Antibody Fv substitutions against a Hydrogenedentes polymerase/histidinol phosphatase domain

The starting design was an antibody Fv set against a charged, mostly helical patch on a polymerase/histidinol phosphatase N-terminal domain-containing protein from a Hydrogenedentes bacterium. The target sequence may cover just one domain of that protein. All structures and binding effects were computed, not measured.

Target: MGLKIDLHVHTRRYSPCSRLDPERLVRQGVKAGLDGIVITEHHHQWLDEELAELVEAADAPGFLLLSGFEYMSRHGDLLVYGLEPNRVADLLPGMPPRDAVLMVRLWGGVCIAAHPTRAGMGFDEEILTLPVDAIEVCSTNLQPHEQRLARKLAQQAGKPAIAASDAHHLPDVGAYAAEFDDPIRSMRDLKRAIRRGRFRTVPQAPQEARTT

Starting design: VH: QVQLTESGPGLVAPSQSLSITCTVSGFSLTSKRVHWVRQPPGKGLEWLVVINLRGNPDYNSALKSRLSISKDNSKSQVFLKMNSLQTDDTAMYYCARAKIMNYWGQGTTLTVSS VL: DIELTQSPATLSVTPGDSVSLSCRASQSLDDYLHWYQQKSHESPRLLIKYATQRFSGIPSRFSGSGSGTDFTLSINSVETEDFGMYFCQQSYSYPFTFGGGTKLEIK

This is the structural model for those sequences.
């Protein structure tokens, strides 16, 4: 009985491209069967007090609500988790992806390569050697063929495959998620679980029974 | 215990400004939003404004031009100001806590009369 | 702004009767609709949150139903302490709005 967490969500409060009302986010997550959500606004990390108040307002005690952010590199986007608030502003947009990933690691955070095969928004071949902690292979903003390519890319890079919604509208929340067997109650726990690579996609990827 | 207590001038002349204070205890203004709601004598409830934990407001559309809200977190006080008072602003004024207004003050009466 | 229309405006009943109070929204609220009771000379009291969920300490004779645009507060076997005003309120979006109220009075 793993914990289902959607690690990639944008709200209209801090992401101009999103129409998702954060006041309805937590209750939507519960309806979708999630145990948690990590909000990943473009270059913005929510305050802990803001997150706690959303959970209370939703009458959902025990629901895990955290914040990281989505970083726009020169080539491709990175989901960044677990940086101190003062470091968020120090990670300036538009750096080469390798430099950004190394800085995040130096500062004790974790990185996921977001929607790496999305047309016009993806990474170049450098992703095969980026020291990211995982590669996002399913999201609402990847076409089916892009998802298949992302899975091949994660395998080629030797990185764990992860799923997240990249929701910009309420109905998309929890359309994809990550399932963890580790207990997760904080950003510290989440970082540890991501670094260990012990999670699976939701919905589960096509069965790989022919590989034993 | 969560408590909210409104205080204000009681009687104000038309065209003047209202200033009322909600003093809270049992919670921090940095963790919960606070609303103002009014009720004219013998009538229904009218939502006026909210101030969130970061100090950002949302206003009743019809009254937005006359309302302002602020707070002092260290004093546990929320302040409502309303300009250009008229007799139909006569009402009981309540403050209430949280998005689902589950705790209310006792209210303070404002009478706008010459 | 989202308008909430409550009906009837007044409901006259005898203690022991069962009643239903209606609240209709000008647009879908999903379940972001709450019910309050206000007795004479008192502050409003939260009864039902999110259309159907009784708030802590509220007697089981109160129940809420509905979603979208049509909501109902039901009081099964009205007691003398239940007479007063009832308001619905939406928290779907700012500005928040209240219905005009239903007065529950003794016949």

Heavy- and light-chain residues carry the prefixes H: and L:, and unprefixed residues belong to the target. Numbering runs sequentially along each chain and follows no antibody scheme.

The heavy chain faced the acidic part of the patch. Salt bridges joined H:K32 and H:R97 to E56, H:R33 to E23 and E53, H:R54 to E50, and H:K99 to E23, while H:L53 lay against E49, E50 and E53. The light chain met the basic residues, with L:D30 paired to K31, L:D31 paired to R27, and L:Y32 and L:Y92 resting on R24. L:Y50 lay across R27, A58 and the loop residue D59, which also paired with the framework residue L:K49.

Each step made one substitution in the parent, meaning the best design up to that point, and was compared with it.

Step 1. Logged H:S31R. Predicted affinity for the target: worsened. The serine, in CDR-H1, had only grazed E53, and with arginine there the complex could not be modelled reliably. A positive charge might seem suited to this acidic surface, but it landed beside H:K32 and H:R33 and may have crowded an already basic loop. The substitution was dropped.

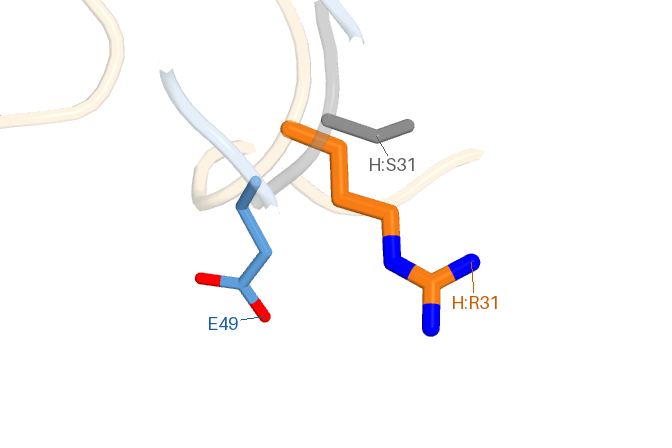
H:S31R near E49, with the old side chain in gray, the new one in orange and the target in blue. Here and below, any dashes link polar atoms that lie close in one sampled model; the text goes by what most predictions agree on, which may be fewer bonds.

Step 2. Introduced into the binder, H:R54M gave a predicted affinity that was greatly improved. The CDR-H2 arginine had formed a salt bridge with E50. Methionine instead lay against E49 and E53, with its backbone hydrogen-bonded to E53, and the whole pose shifted. H:R33 gave up E23 but gained a salt bridge and close contact with E56, along with a hydrogen bond to the E53 backbone. H:K32 lost its salt bridge to E56, and H:K99 its hydrogen bond to the E23 backbone. A flexible, nonpolar side chain can settle on the carbon stems of glutamates, though the gain may owe as much to the reseating of the Fv. This variant became the parent.

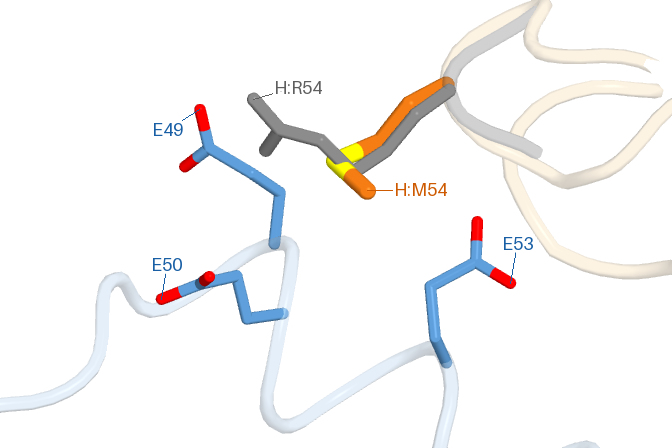
H:R54M with E49, E50 and E53, the old binder superposed on the new pose.

Step 3. The H:K32S variant was predicted to bind the target less tightly than the parent. Even without its salt bridge, this CDR-H1 lysine had rested against E56, which serine hardly reached. A new contact between H:I100 and D59 did not make up the difference. The lysine's length, and perhaps its charge near the glutamates, appeared useful, and it was retained.

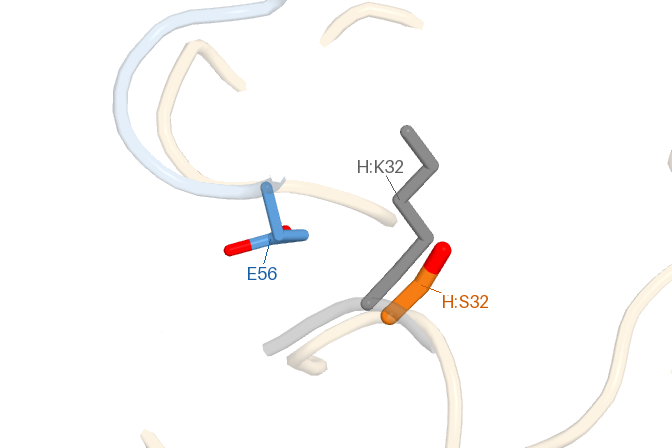
H:K32S beside E56.

Step 4. Note: H:M54H was expected to weaken the complex with the target. Histidine stayed in contact with E49 and E53 and hydrogen-bonded to both, in the case of E49 through the target's backbone. These contacts did not explain the loss. One possibility is that a rigid polar ring fitted the glutamate stems less well than methionine, which remained in place.

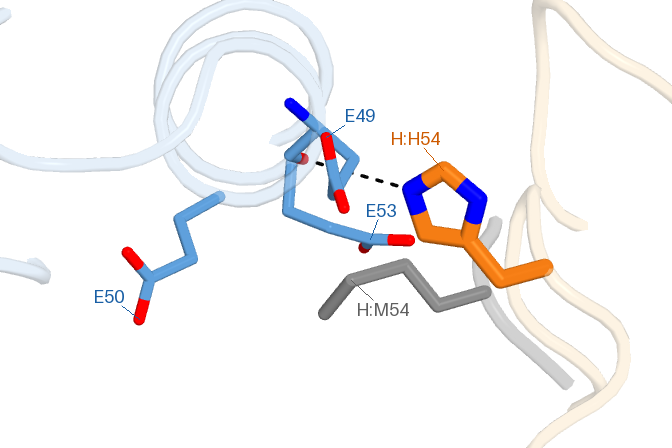
H:M54H among E49, E50 and E53.

Step 5. Logged H:I100Q. Computed affinity for the target: improved. The CDR-H3 isoleucine had only brushed D59. Glutamine sat against that residue and hydrogen-bonded to the backbone of A57, although L:Y32 lost contact with R27. Backbone carbonyls are often exposed where a helix gives way to a loop, as it did here, and an amide can satisfy them in a way that isoleucine cannot. That probably accounted for the gain, and the variant became the parent.

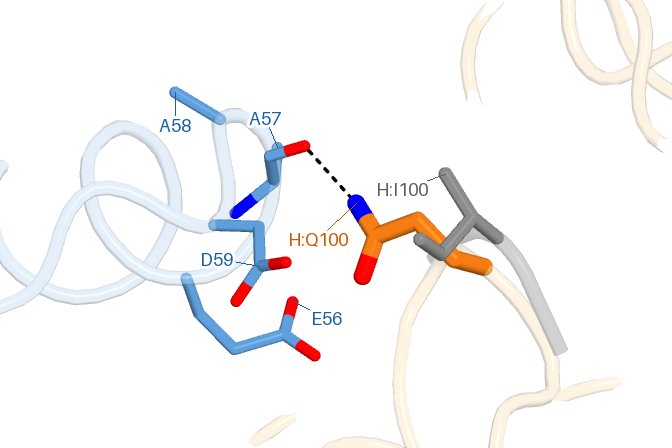
H:I100Q next to E56, A57, A58 and D59.

Step 6. Introduced into the binder, H:S31E gave a modelled affinity that was essentially conserved. Serine and glutamate each made only glancing contact with E56, and elsewhere L:Y32 returned to R27. The position seemed to lie at the fringe of the interface. Since a long acidic residue was tolerated, the loss in step 1 more likely reflected arginine's charge or particular shape than a general lack of room. The parent kept its serine.

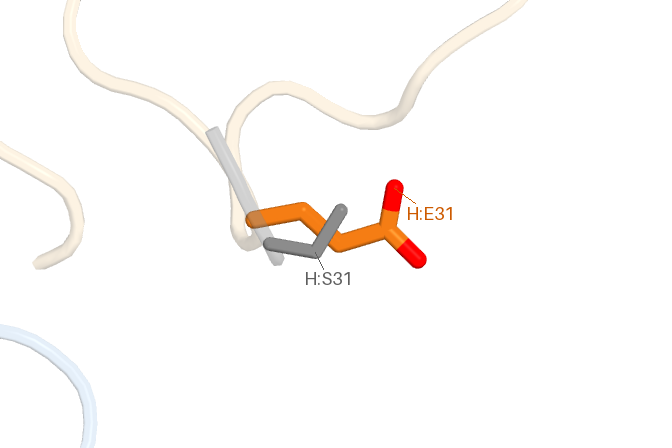
H:S31E, with no target residue near enough to be drawn.

Step 7. The H:R33S variant was predicted to bind the target far less tightly than the parent. This CDR-H1 arginine had formed salt bridges with E53 and E56, hydrogen-bonded to the E53 backbone and lain along E56. With serine, no dependable arrangement of the complex emerged. A guanidinium group on a long stem can span glutamates on neighbouring turns of a helix, so the short, neutral replacement probably removed a central anchor. It was not carried forward.

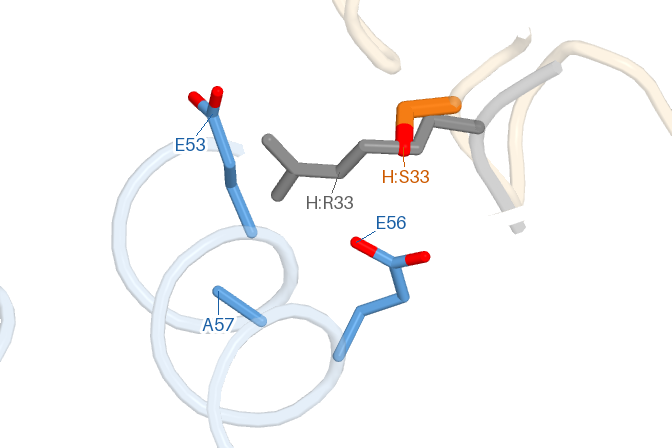
H:R33S facing E53, E56 and A57.

Step 8. Note: L:Y50L was expected to weaken the complex with the target. The CDR-L2 tyrosine had lain against R27 and hydrogen-bonded to the A57 backbone. Leucine kept only the R27 contact. The ring and its hydroxyl had gone together, so this step alone could not show which mattered, though a flat aromatic face generally suits arginine better than a branched aliphatic group does. The parent was unchanged.

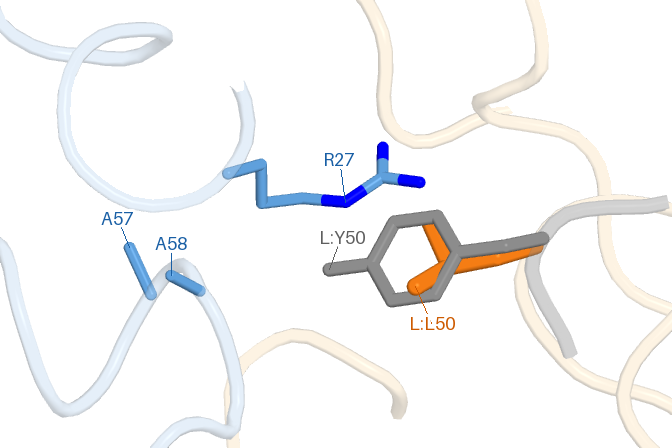
L:Y50L with R27, A57 and A58.

Step 9. Logged H:R33Y. Predicted affinity for the target: much worse. Tyrosine hydrogen-bonded to E53 and made close contact with E53, E56 and A57, but could not replace the arginine's salt bridges. H:L53 lost contact with A52, and the H:K99 backbone lost its hydrogen bond to E56. A restored salt bridge from H:K32 to E56 and renewed contact between L:Y32 and R27 did not compensate. With a small and a large neutral residue both faring badly, the site appeared to need positive charge as well as reach. Arginine stayed.

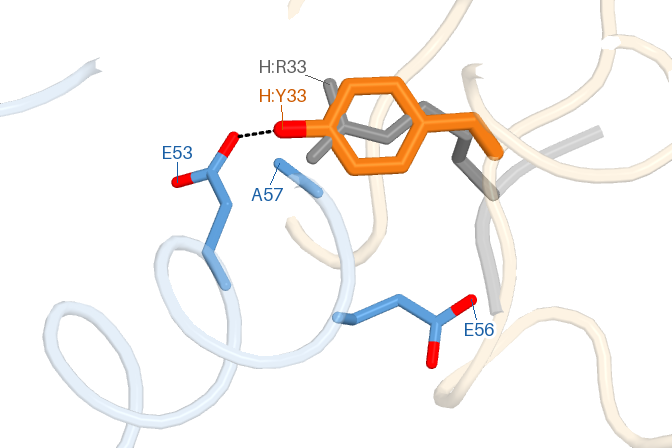
H:R33Y alongside E53, E56 and A57.

Step 10. Introduced into the binder, L:D31G gave a predicted affinity that was severely compromised. The CDR-L1 aspartate had formed a salt bridge with R27, whereas glycine held no lasting contact with the target. L:Y32 moved against R27 and L:K49 against D59, without rescuing the design. The missing charge pair was the likeliest cause, and glycine may also have loosened the loop. The substitution was discarded.

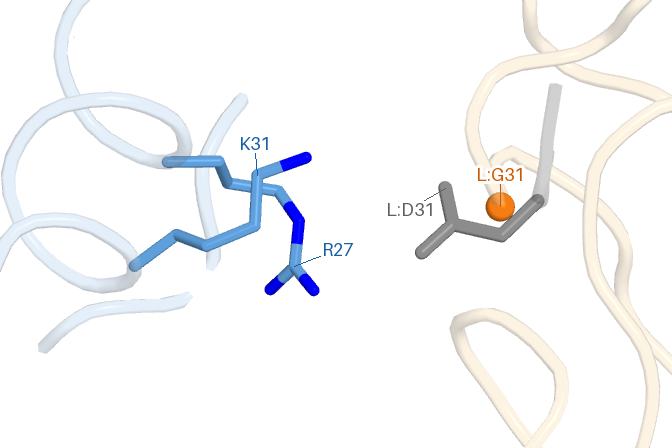
L:D31G opposite R27 and K31.

Step 11. The L:Y92T variant was likely to bind the target about as well as the parent. The CDR-L3 tyrosine had rested on R24 and hydrogen-bonded to it through its own backbone, while threonine scarcely met that arginine. Losing these contacts had little computed effect, which suggested that they contributed little. With no advantage to the change, tyrosine was kept.

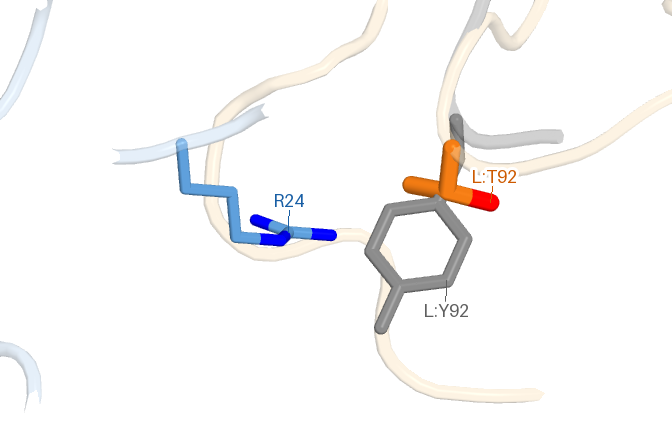
L:Y92T beside R24.

Step 12. Note: L:Y50F was expected to strengthen the complex with the target. Phenylalanine gave up the tyrosine's hydrogen bond to the A57 backbone but stayed against R27 and added contact with A58. Elsewhere, the H:R33 backbone lost its hydrogen bond to E56. Read with step 8, this pointed to the aromatic ring as the useful part, since leucine and phenylalanine both lacked the hydroxyl. The hydroxyl may have been dispensable because H:Q100 also bonded to the A57 backbone. This variant became the parent.

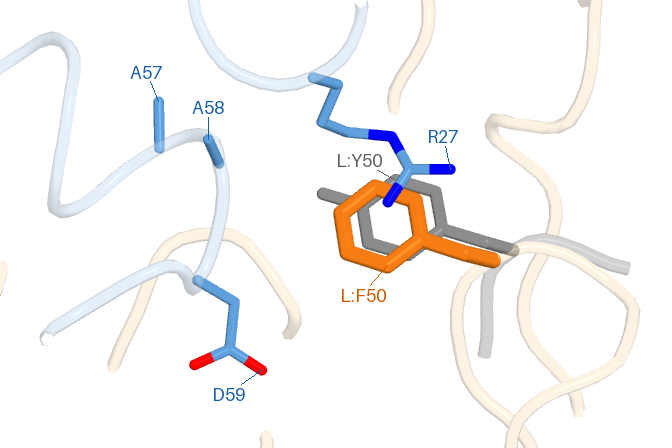
L:Y50F with R27, A57, A58 and D59.

Step 13. Logged L:D31W. Computed affinity for the target: much worse. In this parent the aspartate had paired with both R27 and K31, and the tryptophan variant could not be placed on the target with any certainty. Bulk may have contributed, but glycine had also fared very poorly, so the simplest shared explanation was loss of the negative charge. Aspartate was retained.

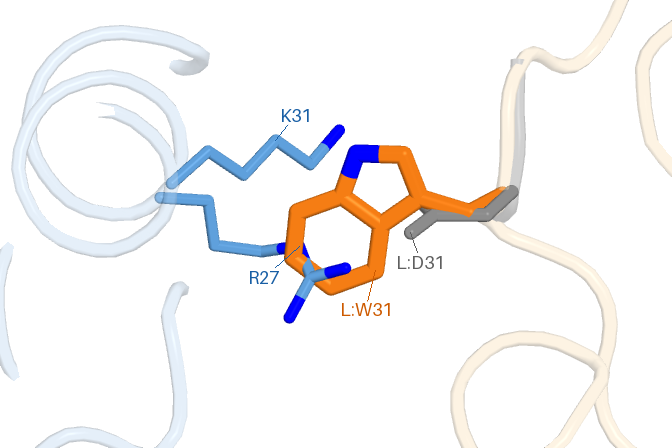
L:D31W near R27 and K31, the variant superposed on the earlier design's pose.

Step 14. Introduced into the binder, H:N52H gave a predicted affinity that was reduced. The CDR-H2 asparagine had sat against E53 and hydrogen-bonded to it, whereas histidine made only marginal contact. Histidine can also donate a hydrogen bond, but its larger ring apparently could not reproduce the amide's geometry. The substitution was dropped.

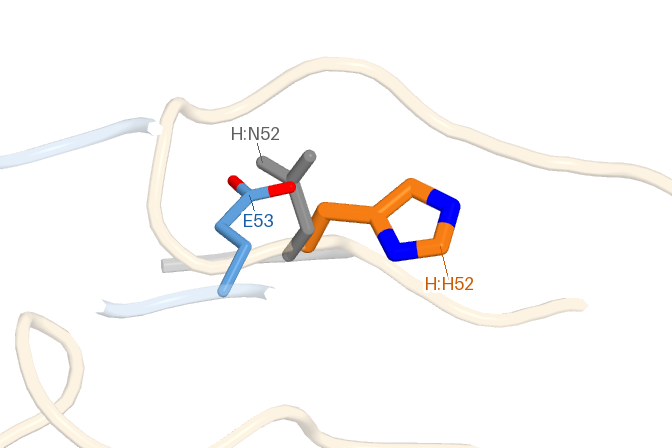
H:N52H next to E53.

The best design overall was the one from step 12, carrying H:R54M + H:I100Q + L:Y50F. It was predicted to bind far better than the starting design, and its interface was modelled with confidence.

Final design: VH: QVQLTESGPGLVAPSQSLSITCTVSGFSLTSKRVHWVRQPPGKGLEWLVVINLMGNPDYNSALKSRLSISKDNSKSQVFLKMNSLQTDDTAMYYCARAKQMNYWGQGTTLTVSS VL: DIELTQSPATLSVTPGDSVSLSCRASQSLDDYLHWYQQKSHESPRLLIKFATQRFSGIPSRFSGSGSGTDFTLSINSVETEDFGMYFCQQSYSYPFTFGGGTKLEIK

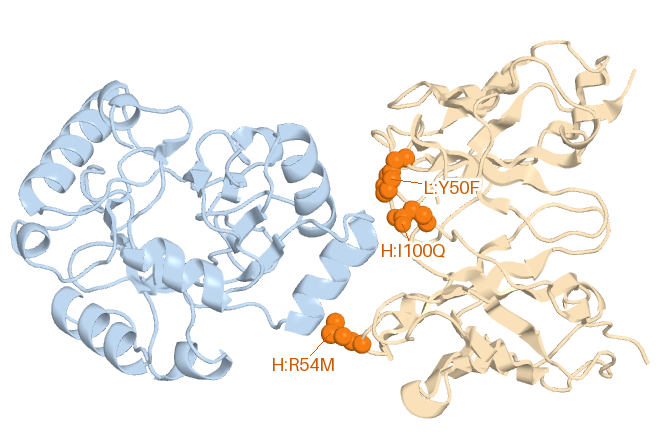
The whole final complex, with the target in pale blue, the binder in pale orange and the side chains that differ from the start as orange spheres.

Against this target, the predictions favored a binder anchored by opposite charges: arginine at H:33 to span E53 and E56, and aspartate at L:31 to meet R27 and K31. Around these they favored a long lysine at H:32 against E56, a compact amide at H:52 for E53, and flexible, nonpolar methionine at H:54 along E49, E50 and E53. Near the end of the acidic helix, they preferred glutamine at H:100 to reach the A57 backbone and phenylalanine at L:50 against R27 and A58. H:L53, H:K99, L:D30, L:Y32 and L:K49 also contacted the target but were never varied, while H:31 tolerated glutamate and L:92 threonine.

The predictions argued most strongly against neutral replacements for either anchor, small or large. They also disfavored serine at H:32, leucine at L:50, and histidine at H:52 or in place of the methionine at H:54. Positive charge was no general answer to the acidic surface, since arginine was unfavorable at H:31 and far inferior to methionine at H:54.